# How a nanobody sits on the PqqA binding protein, change by change

The starting design was a 123-residue nanobody modelled against the PqqA binding protein from Acetobacteraceae, with its loops laid across the target's helices and a neighbouring strand.

Target: MTGAPAHSITETTVPRFARGTRLQYDRVREMWFIQAPERAFHADPVAAEILQLVDGTRTLGAVIDLLAQKFDAPRPVIAQDVLAMVAELAEKQVLLHA

Starting nanobody: QVQLQESGGGLVQAGGSLRLSCTTSGRLGLSSDMSWFRQAPGEEREFVGAIRGYDGKTDYADSVKGRFTISRDNAKNTFYLQMNSLKTEDTAVYYCAARERKFINPGEEYVYWGQGTQVTVSS

Structure prediction before any mutation:
Amino acid sequence: MTGAPAHSITETTVPRFARGTRLQYDRVREMWFIQAPERAFHADPVAAEILQLVDGTRTLGAVIDLLAQKFDAPRPVIAQDVLAMVAELAEKQVLLHA
Amino acid sequence: QVQLQESGGGLVQAGGSLRLSCTTSGRLGLSSDMSWFRQAPGEEREFVGAIRGYDGKTDYADSVKGRFTISRDNAKNTFYLQMNSLKTEDTAVYYCAARERKFINPGEEYVYWGQGTQVTVSS
Repeated sequence: MTGAPAHSITETTVPRFARGTRLQYDRVREMWFIQAPERAFHADPVAAEILQLVDGTRTLGAVIDLLAQKFDAPRPVIAQDVLAMVAELAEKQVLLHA
Repeated sequence: QVQLQESGGGLVQAGGSLRLSCTTSGRLGLSSDMSWFRQAPGEEREFVGAIRGYDGKTDYADSVKGRFTISRDNAKNTFYLQMNSLKTEDTAVYYCAARERKFINPGEEYVYWGQGTQVTVSS
């Protein structure tokens, strides 16, 4: 299974981290990183909140619903940002989906 | 590019109230915030307050705390500054500003400013 193109990401998508890729917190820098085998990406704190819910079993709709319980923002705003971020990370082959 | 338009400025007597609006040309993301600044003639631009995008937490300069309130209407892409118990010292041009960060590799910040709206508080 490989990463899908960005334009195919929907709320029914079930994302997972690619092989050898994980989210981690760097305590020295006090920053979140997505660590992949040959590169790393800095993740903003909101992005880290989103990625902590990516477990390979939740749909993005379920992720968005959980964030809507936590954030003080309308669900459509959360959905747009989550779908866009996941699409970007799928293009970078950080996230995969079936 | 996000464009900002302030409105609601004008002349008001001391002790009165005024509500400023800032409408953005598009939706701001979860990693954004909105701020109000003001500038009196011959003075540097001064922070008034801010609202954080994802949770709506607010922060205020000590000089306005308890008198000014920031709120938002996400459906209208509009932010408000409610100014109560106005003093002549609050006379200034008020600016809204939006700061956006990317989710991934957010080393770049983009700050957008409105053109300002005059608030004059008479005694």

Numbering is sequential along each chain, not an antibody scheme. In CDR1, Arg27, Leu30 and Ser31 faced a hydrophobic patch bordered by target Asp44 and Asp81. Tyr54 of CDR2 and framework Arg72 and Asn74 met the target's Phe71 to Pro74 loop, while CDR3 residues 103 to 106 ran beside target Phe41 to Asp44. All structures and outcomes here were computed, and none was measured.

## The CDR loops at the target surface

The first design changed Tyr54 to Ile and Ile104 to Tyr. Tyr54 had touched target Val46, Phe71 and Asp72, and Ile104 target Phe41, Met85, Glu88 and Leu89. Were the pair adopted, the target was predicted to be held more weakly. No reliable pose emerged to explain why.

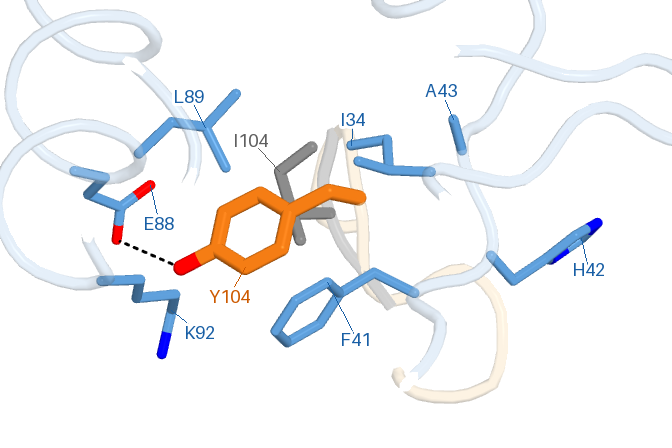
Ile104 to Tyr near target Phe41, Glu88 and Leu89, with the old side chain gray, the new one orange and target residues blue. Here and below, any dashes link polar atoms that lie close in one sampled model; a bond that most other predictions lack is treated as absent in the text.

Next came Arg27 to Tyr and Leu30 to Arg. Arg27 had hydrogen-bonded to target Gln80 and formed a salt bridge with Asp81, and Leu30 had nestled among target Val46, Phe71, Val77, Ile78 and Asp81. Compared with the start, predicted binding was about equivalent, and neither change was kept. Tyr27 leaned on target Gln80, and Arg30 on target Pro74 and Val77. The pose shifted, and new hydrogen bonds from Ser31 and Tyr54 to target Asp81 may have offset the losses.

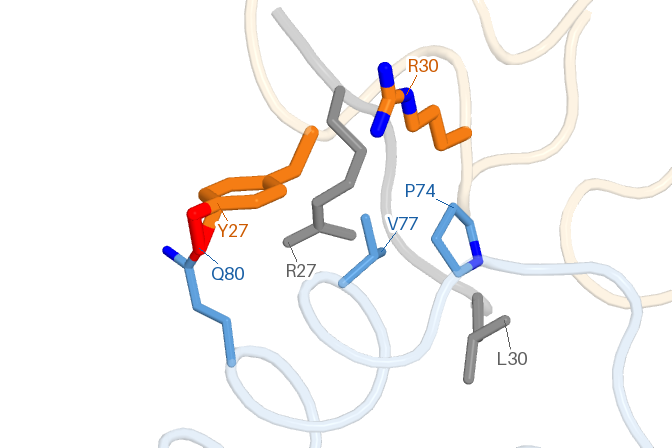
Leu30 to Arg and Arg27 to Tyr near target Pro74, Val77 and Gln80, with the old binder overlaid on the new pose.

Phe103 to Val was paired with Asn105 to Thr. The original residues had made backbone hydrogen bonds with target Asp44 and His42, respectively. The predicted call was reduced binding, with no dependable pose to separate the two changes.

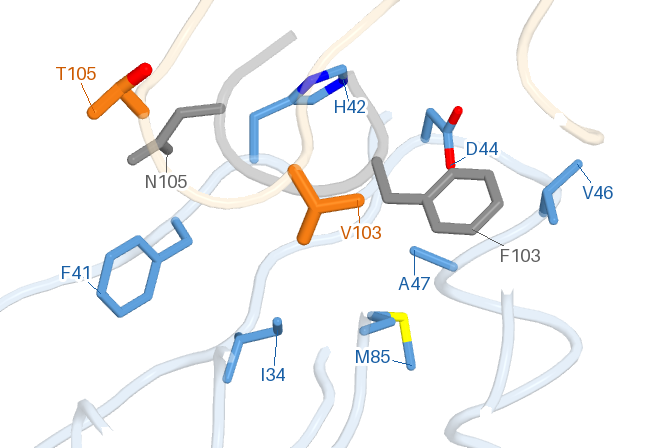
Phe103 to Val and Asn105 to Thr near target His42, Asp44 and Met85.

Phe103 to Asn replaced a ring lying against target Val46, Ala47, Asp81 and Met85. This variant performed better in the model and became the current lead. Asn103 kept the backbone bond and still touched target Ala47 and Met85, while Ile104 gained contact with target Ala43 and Asn105 with target Phe41. Losing the ring may have let CDR3 settle along the strand.

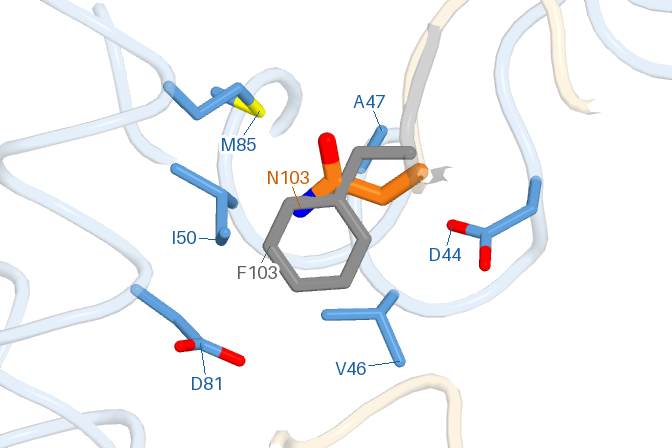
Phe103 to Asn near target Asp44, Ala47 and Met85.

Leu30 to Phe, in the hydrophobic patch, came with Asp55 to Tyr, at a CDR2 position that only grazed target Asp72. With both in place, predicted engagement was far worse than the current lead's. No clear pose formed, so crowding by the ring was only a guess.

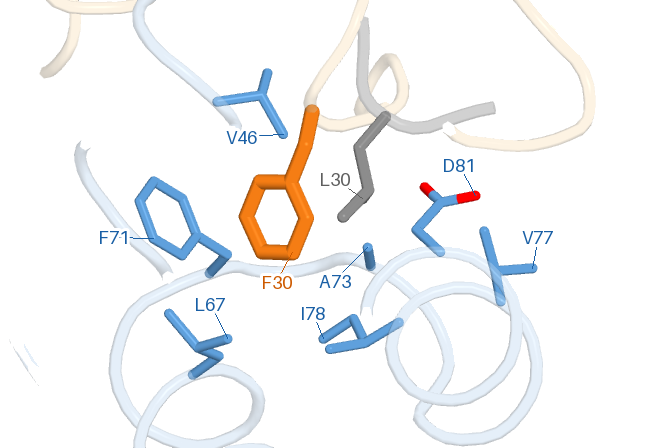
Leu30 to Phe near target Val46, Phe71 and Ile78.

## CDR3 and the neighbouring loops

Tyr110 to Thr and Val111 to Thr altered CDR3 residues with no lasting target contact. With these changes, the target was expected to be held more tightly, and both were carried forward. Neither threonine made steady contact either, so the contacts did not explain the gain.

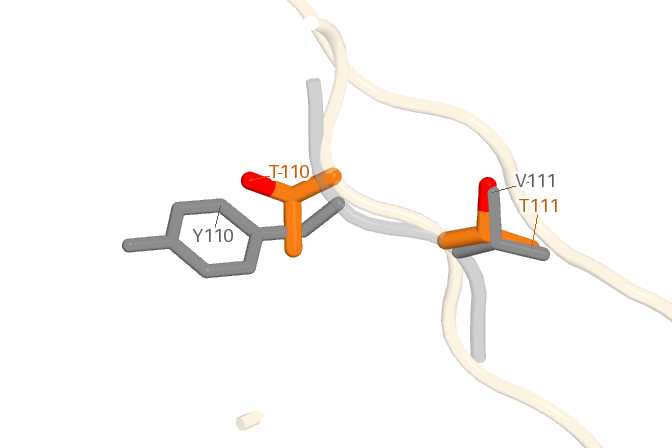
Tyr110 to Thr and Val111 to Thr, with no target residue near enough to draw.

Tyr54 to Phe, against target Val46 and Phe71, was combined with Asn103 to Val, against target Ala47 and Met85. Relative to the current lead, they produced looser predicted binding. Phe54 kept the tyrosine's contacts, while Val103 added packing against target Asp44 and Val46. A branched, nonpolar side chain might fit poorly there, though neither change was isolated.

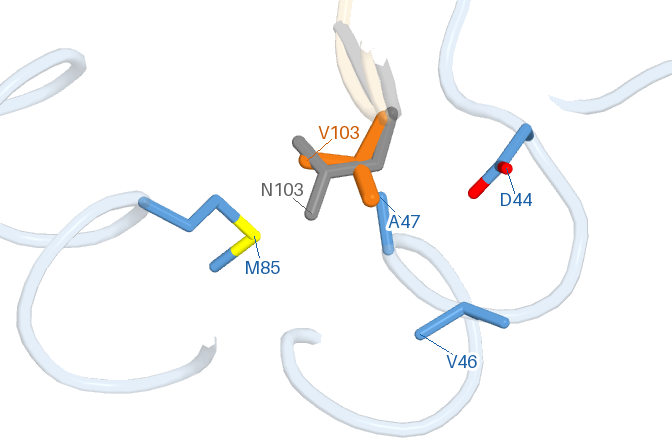
Asn103 to Val near target Asp44, Val46, Ala47 and Met85.

Leu30 to Lys, on its own, replaced the side chain between target Val46, Phe71 and Ile78. The prediction was sharply reduced binding, without a trustworthy pose. Burying a charge there was probably costly; arginine had been tolerated only alongside another change and in a shifted pose.

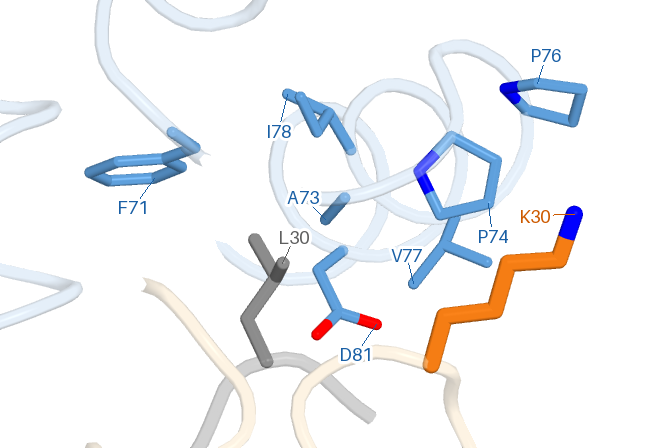
Leu30 to Lys, overlaid on the earlier pose, near target Phe71, Val77 and Ile78.

Asn103 to Tyr revisited the position beside target Ala47 and Met85. In the model it performed worse than the current lead. Tyr103 regained the phenylalanine's contacts and even hydrogen-bonded to target Asp81, but Ile104 traded target Ala43 for Glu88. The ring apparently pushed CDR3 back toward its original seating.

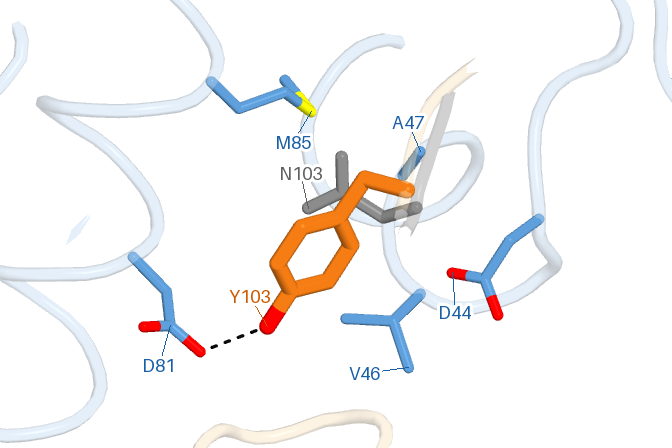
Asn103 to Tyr near target Val46, Asp81 and Met85.

Gly53 to Leu, where CDR2 brushed target Asp72 and Ala73, accompanied Asn103 to Pro, at the backbone bond to target Asp44. With these in place, the target was predicted to be engaged better, making this the current lead. Leu53 remained peripheral. Pro103 kept the bond and packed only against target Met85, and Arg27 gained a hydrogen bond to the backbone of target Val77. Proline may have stiffened the loop in a useful shape, although Leu53 could share the credit.

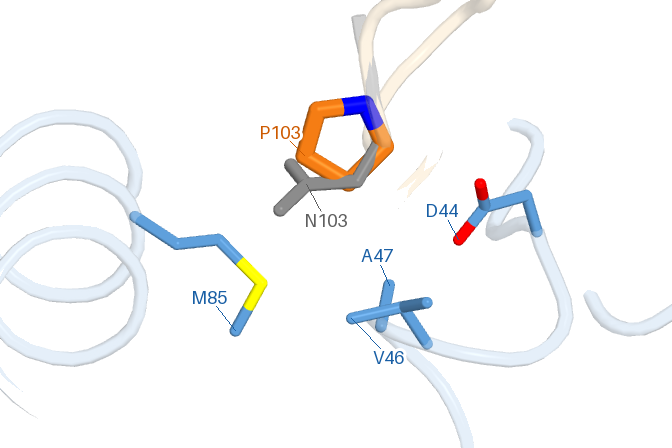
Asn103 to Pro near target Asp44 and Met85.

Asp55 to Ser, on the fringe of target Asp72, was tried with Ile104 to Leu, where isoleucine lay against target Phe41, Ala43, Met85 and Leu89. The target was expected to be held about equally tightly, so the lead stood. Ser55 stayed marginal, and Leu104 retained target Met85 and Leu89, perhaps the contacts that mattered most here.

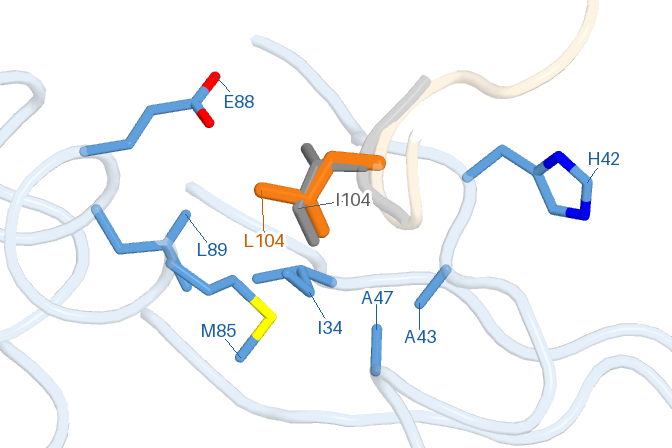
Ile104 to Leu near target Ala43, Met85 and Leu89.

## CDR1 and the strand edge

Gly29 to Arg came with Ser31 to Thr. Gly29 had skimmed target Asp81, and Ser31 had hydrogen-bonded to target Asp44. Compared with the current lead, the pair gave far looser modelled binding. Arg29 found no salt bridge, and Thr31 pressed against target Asp44 and Val46 without the hydrogen bond, a plausible source of the loss.

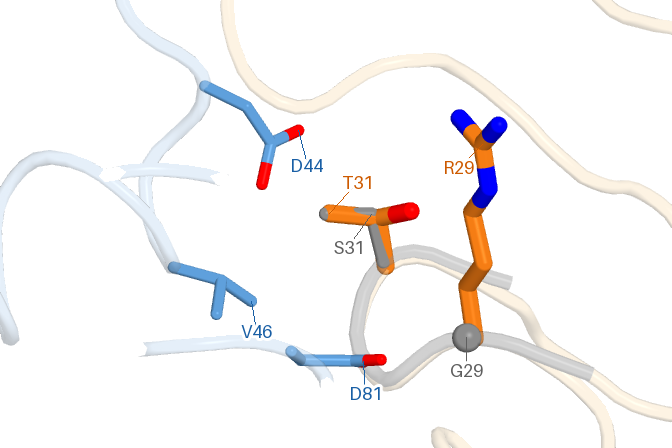
Ser31 to Thr and Gly29 to Arg near target Asp44, Val46 and Asp81.

Ser31 to Glu and Asn105 to Arg replaced the partners of target Asp44 and of target Phe41 and His42, respectively. The computed verdict was greatly reduced binding. No convincing pose remained, but repulsion between Glu31 and target Asp44 could have contributed.

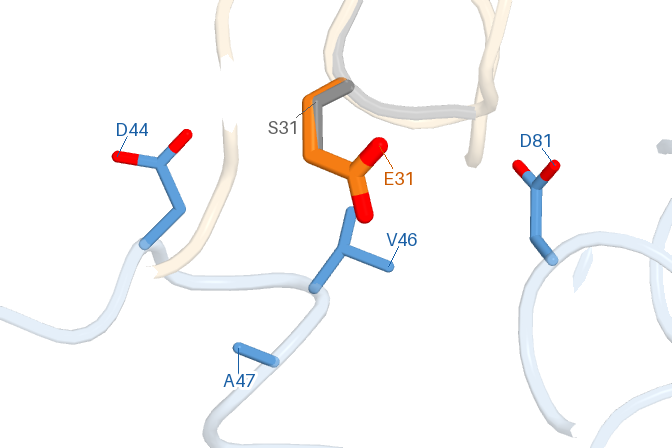
Ser31 to Glu near target Asp44, Val46 and Asp81.

Leu30 to Ile, in the hydrophobic patch, was joined by Asn105 to Asp, beside target Phe41 and His42. The variant was predicted to perform worse than the current lead. Asp105 preserved the asparagine's contacts, whereas Ile30 lost target Val77 and Ile78, and Arg27 lost its bond to target Val77. This suggested that leucine's shape mattered, though the new charge might also have hurt.

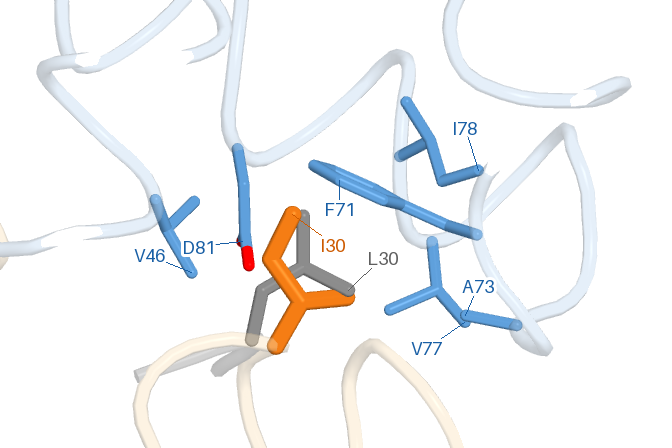
Leu30 to Ile near target Val46, Phe71, Val77 and Ile78.

Another design combined Leu30 to Lys, in the same patch, with Pro103 to Arg, against target Met85. With both present, modelled engagement was far worse, and no pose could be trusted. Lysine alone had already caused a large drop, leaving the arginine's role unclear.

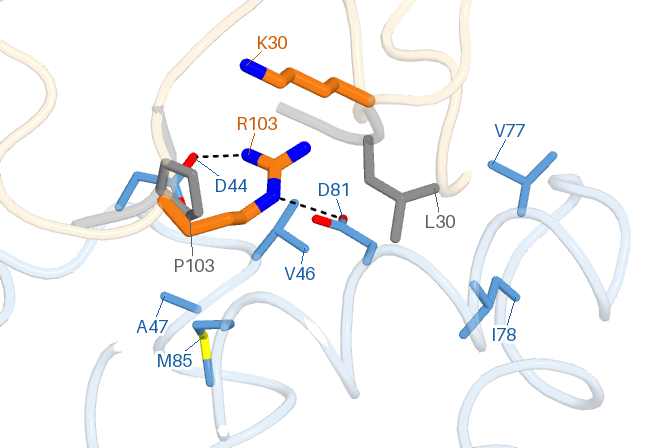
Pro103 to Arg and Leu30 to Lys near target Val46, Ile78, Asp81 and Met85.

Ser31 to Ala removed the hydroxyl bonded to target Asp44. Were it adopted, the target was predicted to be held far more weakly. Ala31 hardly reached target Asp44 or Val46, and this single change strongly suggested that the hydrogen bond was important.

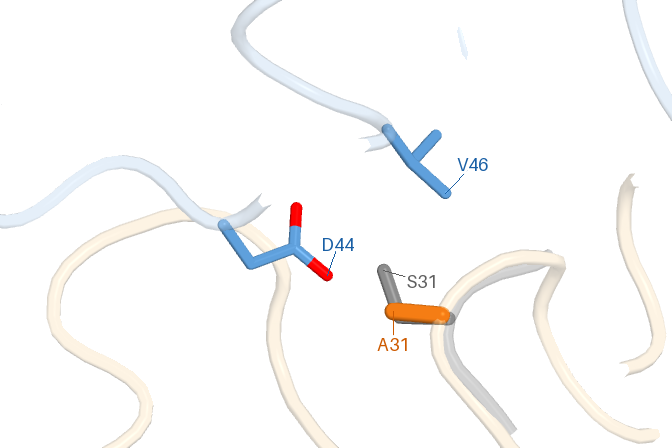
Ser31 to Ala near target Asp44 and Val46.

Leu30 to His and Asn105 to Gln changed the residues on the hydrophobic patch and at target His42. Together they produced much looser predicted binding than the current lead. The pose was uncertain, though a polar ring probably suited the patch poorly.

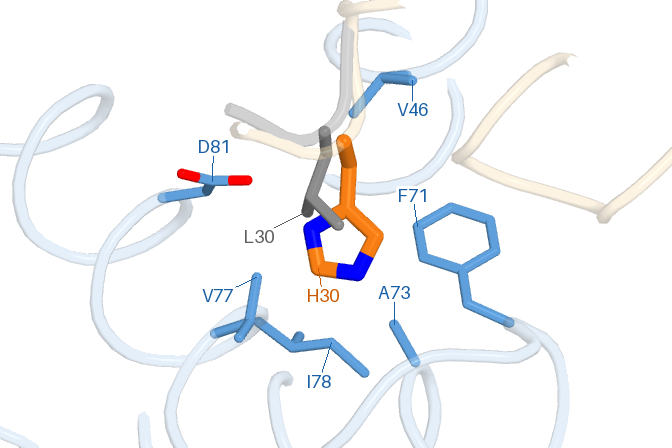
Leu30 to His near target Val46, Phe71 and Ile78.

Asn105 to Ser shortened a side chain that touched target Phe41 and bonded to the backbone of target His42. The predicted call was essentially unchanged binding, and the lead stayed. Ser105 kept only the backbone-to-backbone bond, which suggested that this mattered more than the side-chain contacts.

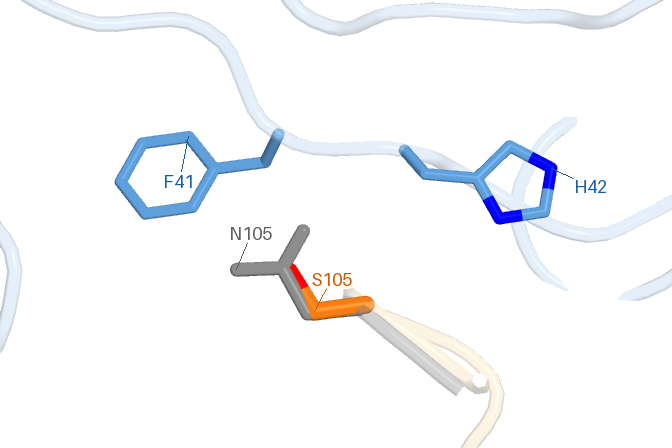
Asn105 to Ser near target Phe41 and His42.

## The interface as a whole

The best design carried Gly53 to Leu, Phe103 to Pro, Tyr110 to Thr and Val111 to Thr. It was predicted to bind far better than the start, with a confidently modelled interface.

Final sequence: QVQLQESGGGLVQAGGSLRLSCTTSGRLGLSSDMSWFRQAPGEEREFVGAIRLYDGKTDYADSVKGRFTISRDNAKNTFYLQMNSLKTEDTAVYYCAARERKPINPGEETTYWGQGTQVTVSS

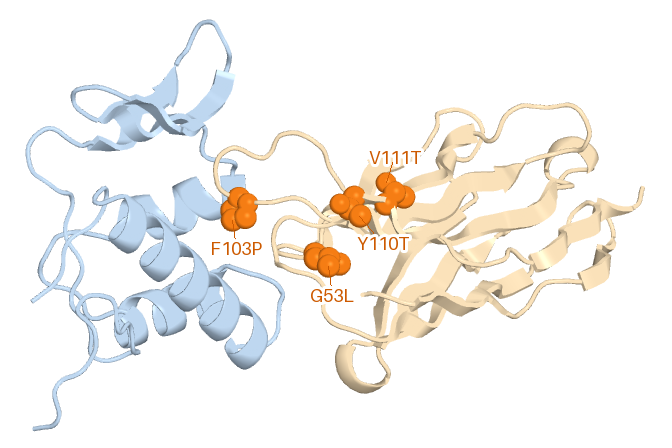
The final complex, with the target pale blue, the binder pale orange and side chains differing from the start as orange spheres.

In CDR1, the predictions favored leucine at 30 for the hydrophobic patch and serine at 31 for target Asp44. Arg27 supplied a salt bridge to target Asp81, while Tyr54 and Arg72 held the target's loop around Asp72. In CDR3, they favored asparagine or proline at 103, an aliphatic residue at 104 against target Met85 and Leu89, and asparagine or serine at 105 with its backbone paired to target His42.

They generally disfavored charge or rings at binder position 30, any tested replacement of Ser31, and aromatic bulk at 103, where extra contacts did not mean tighter predicted binding.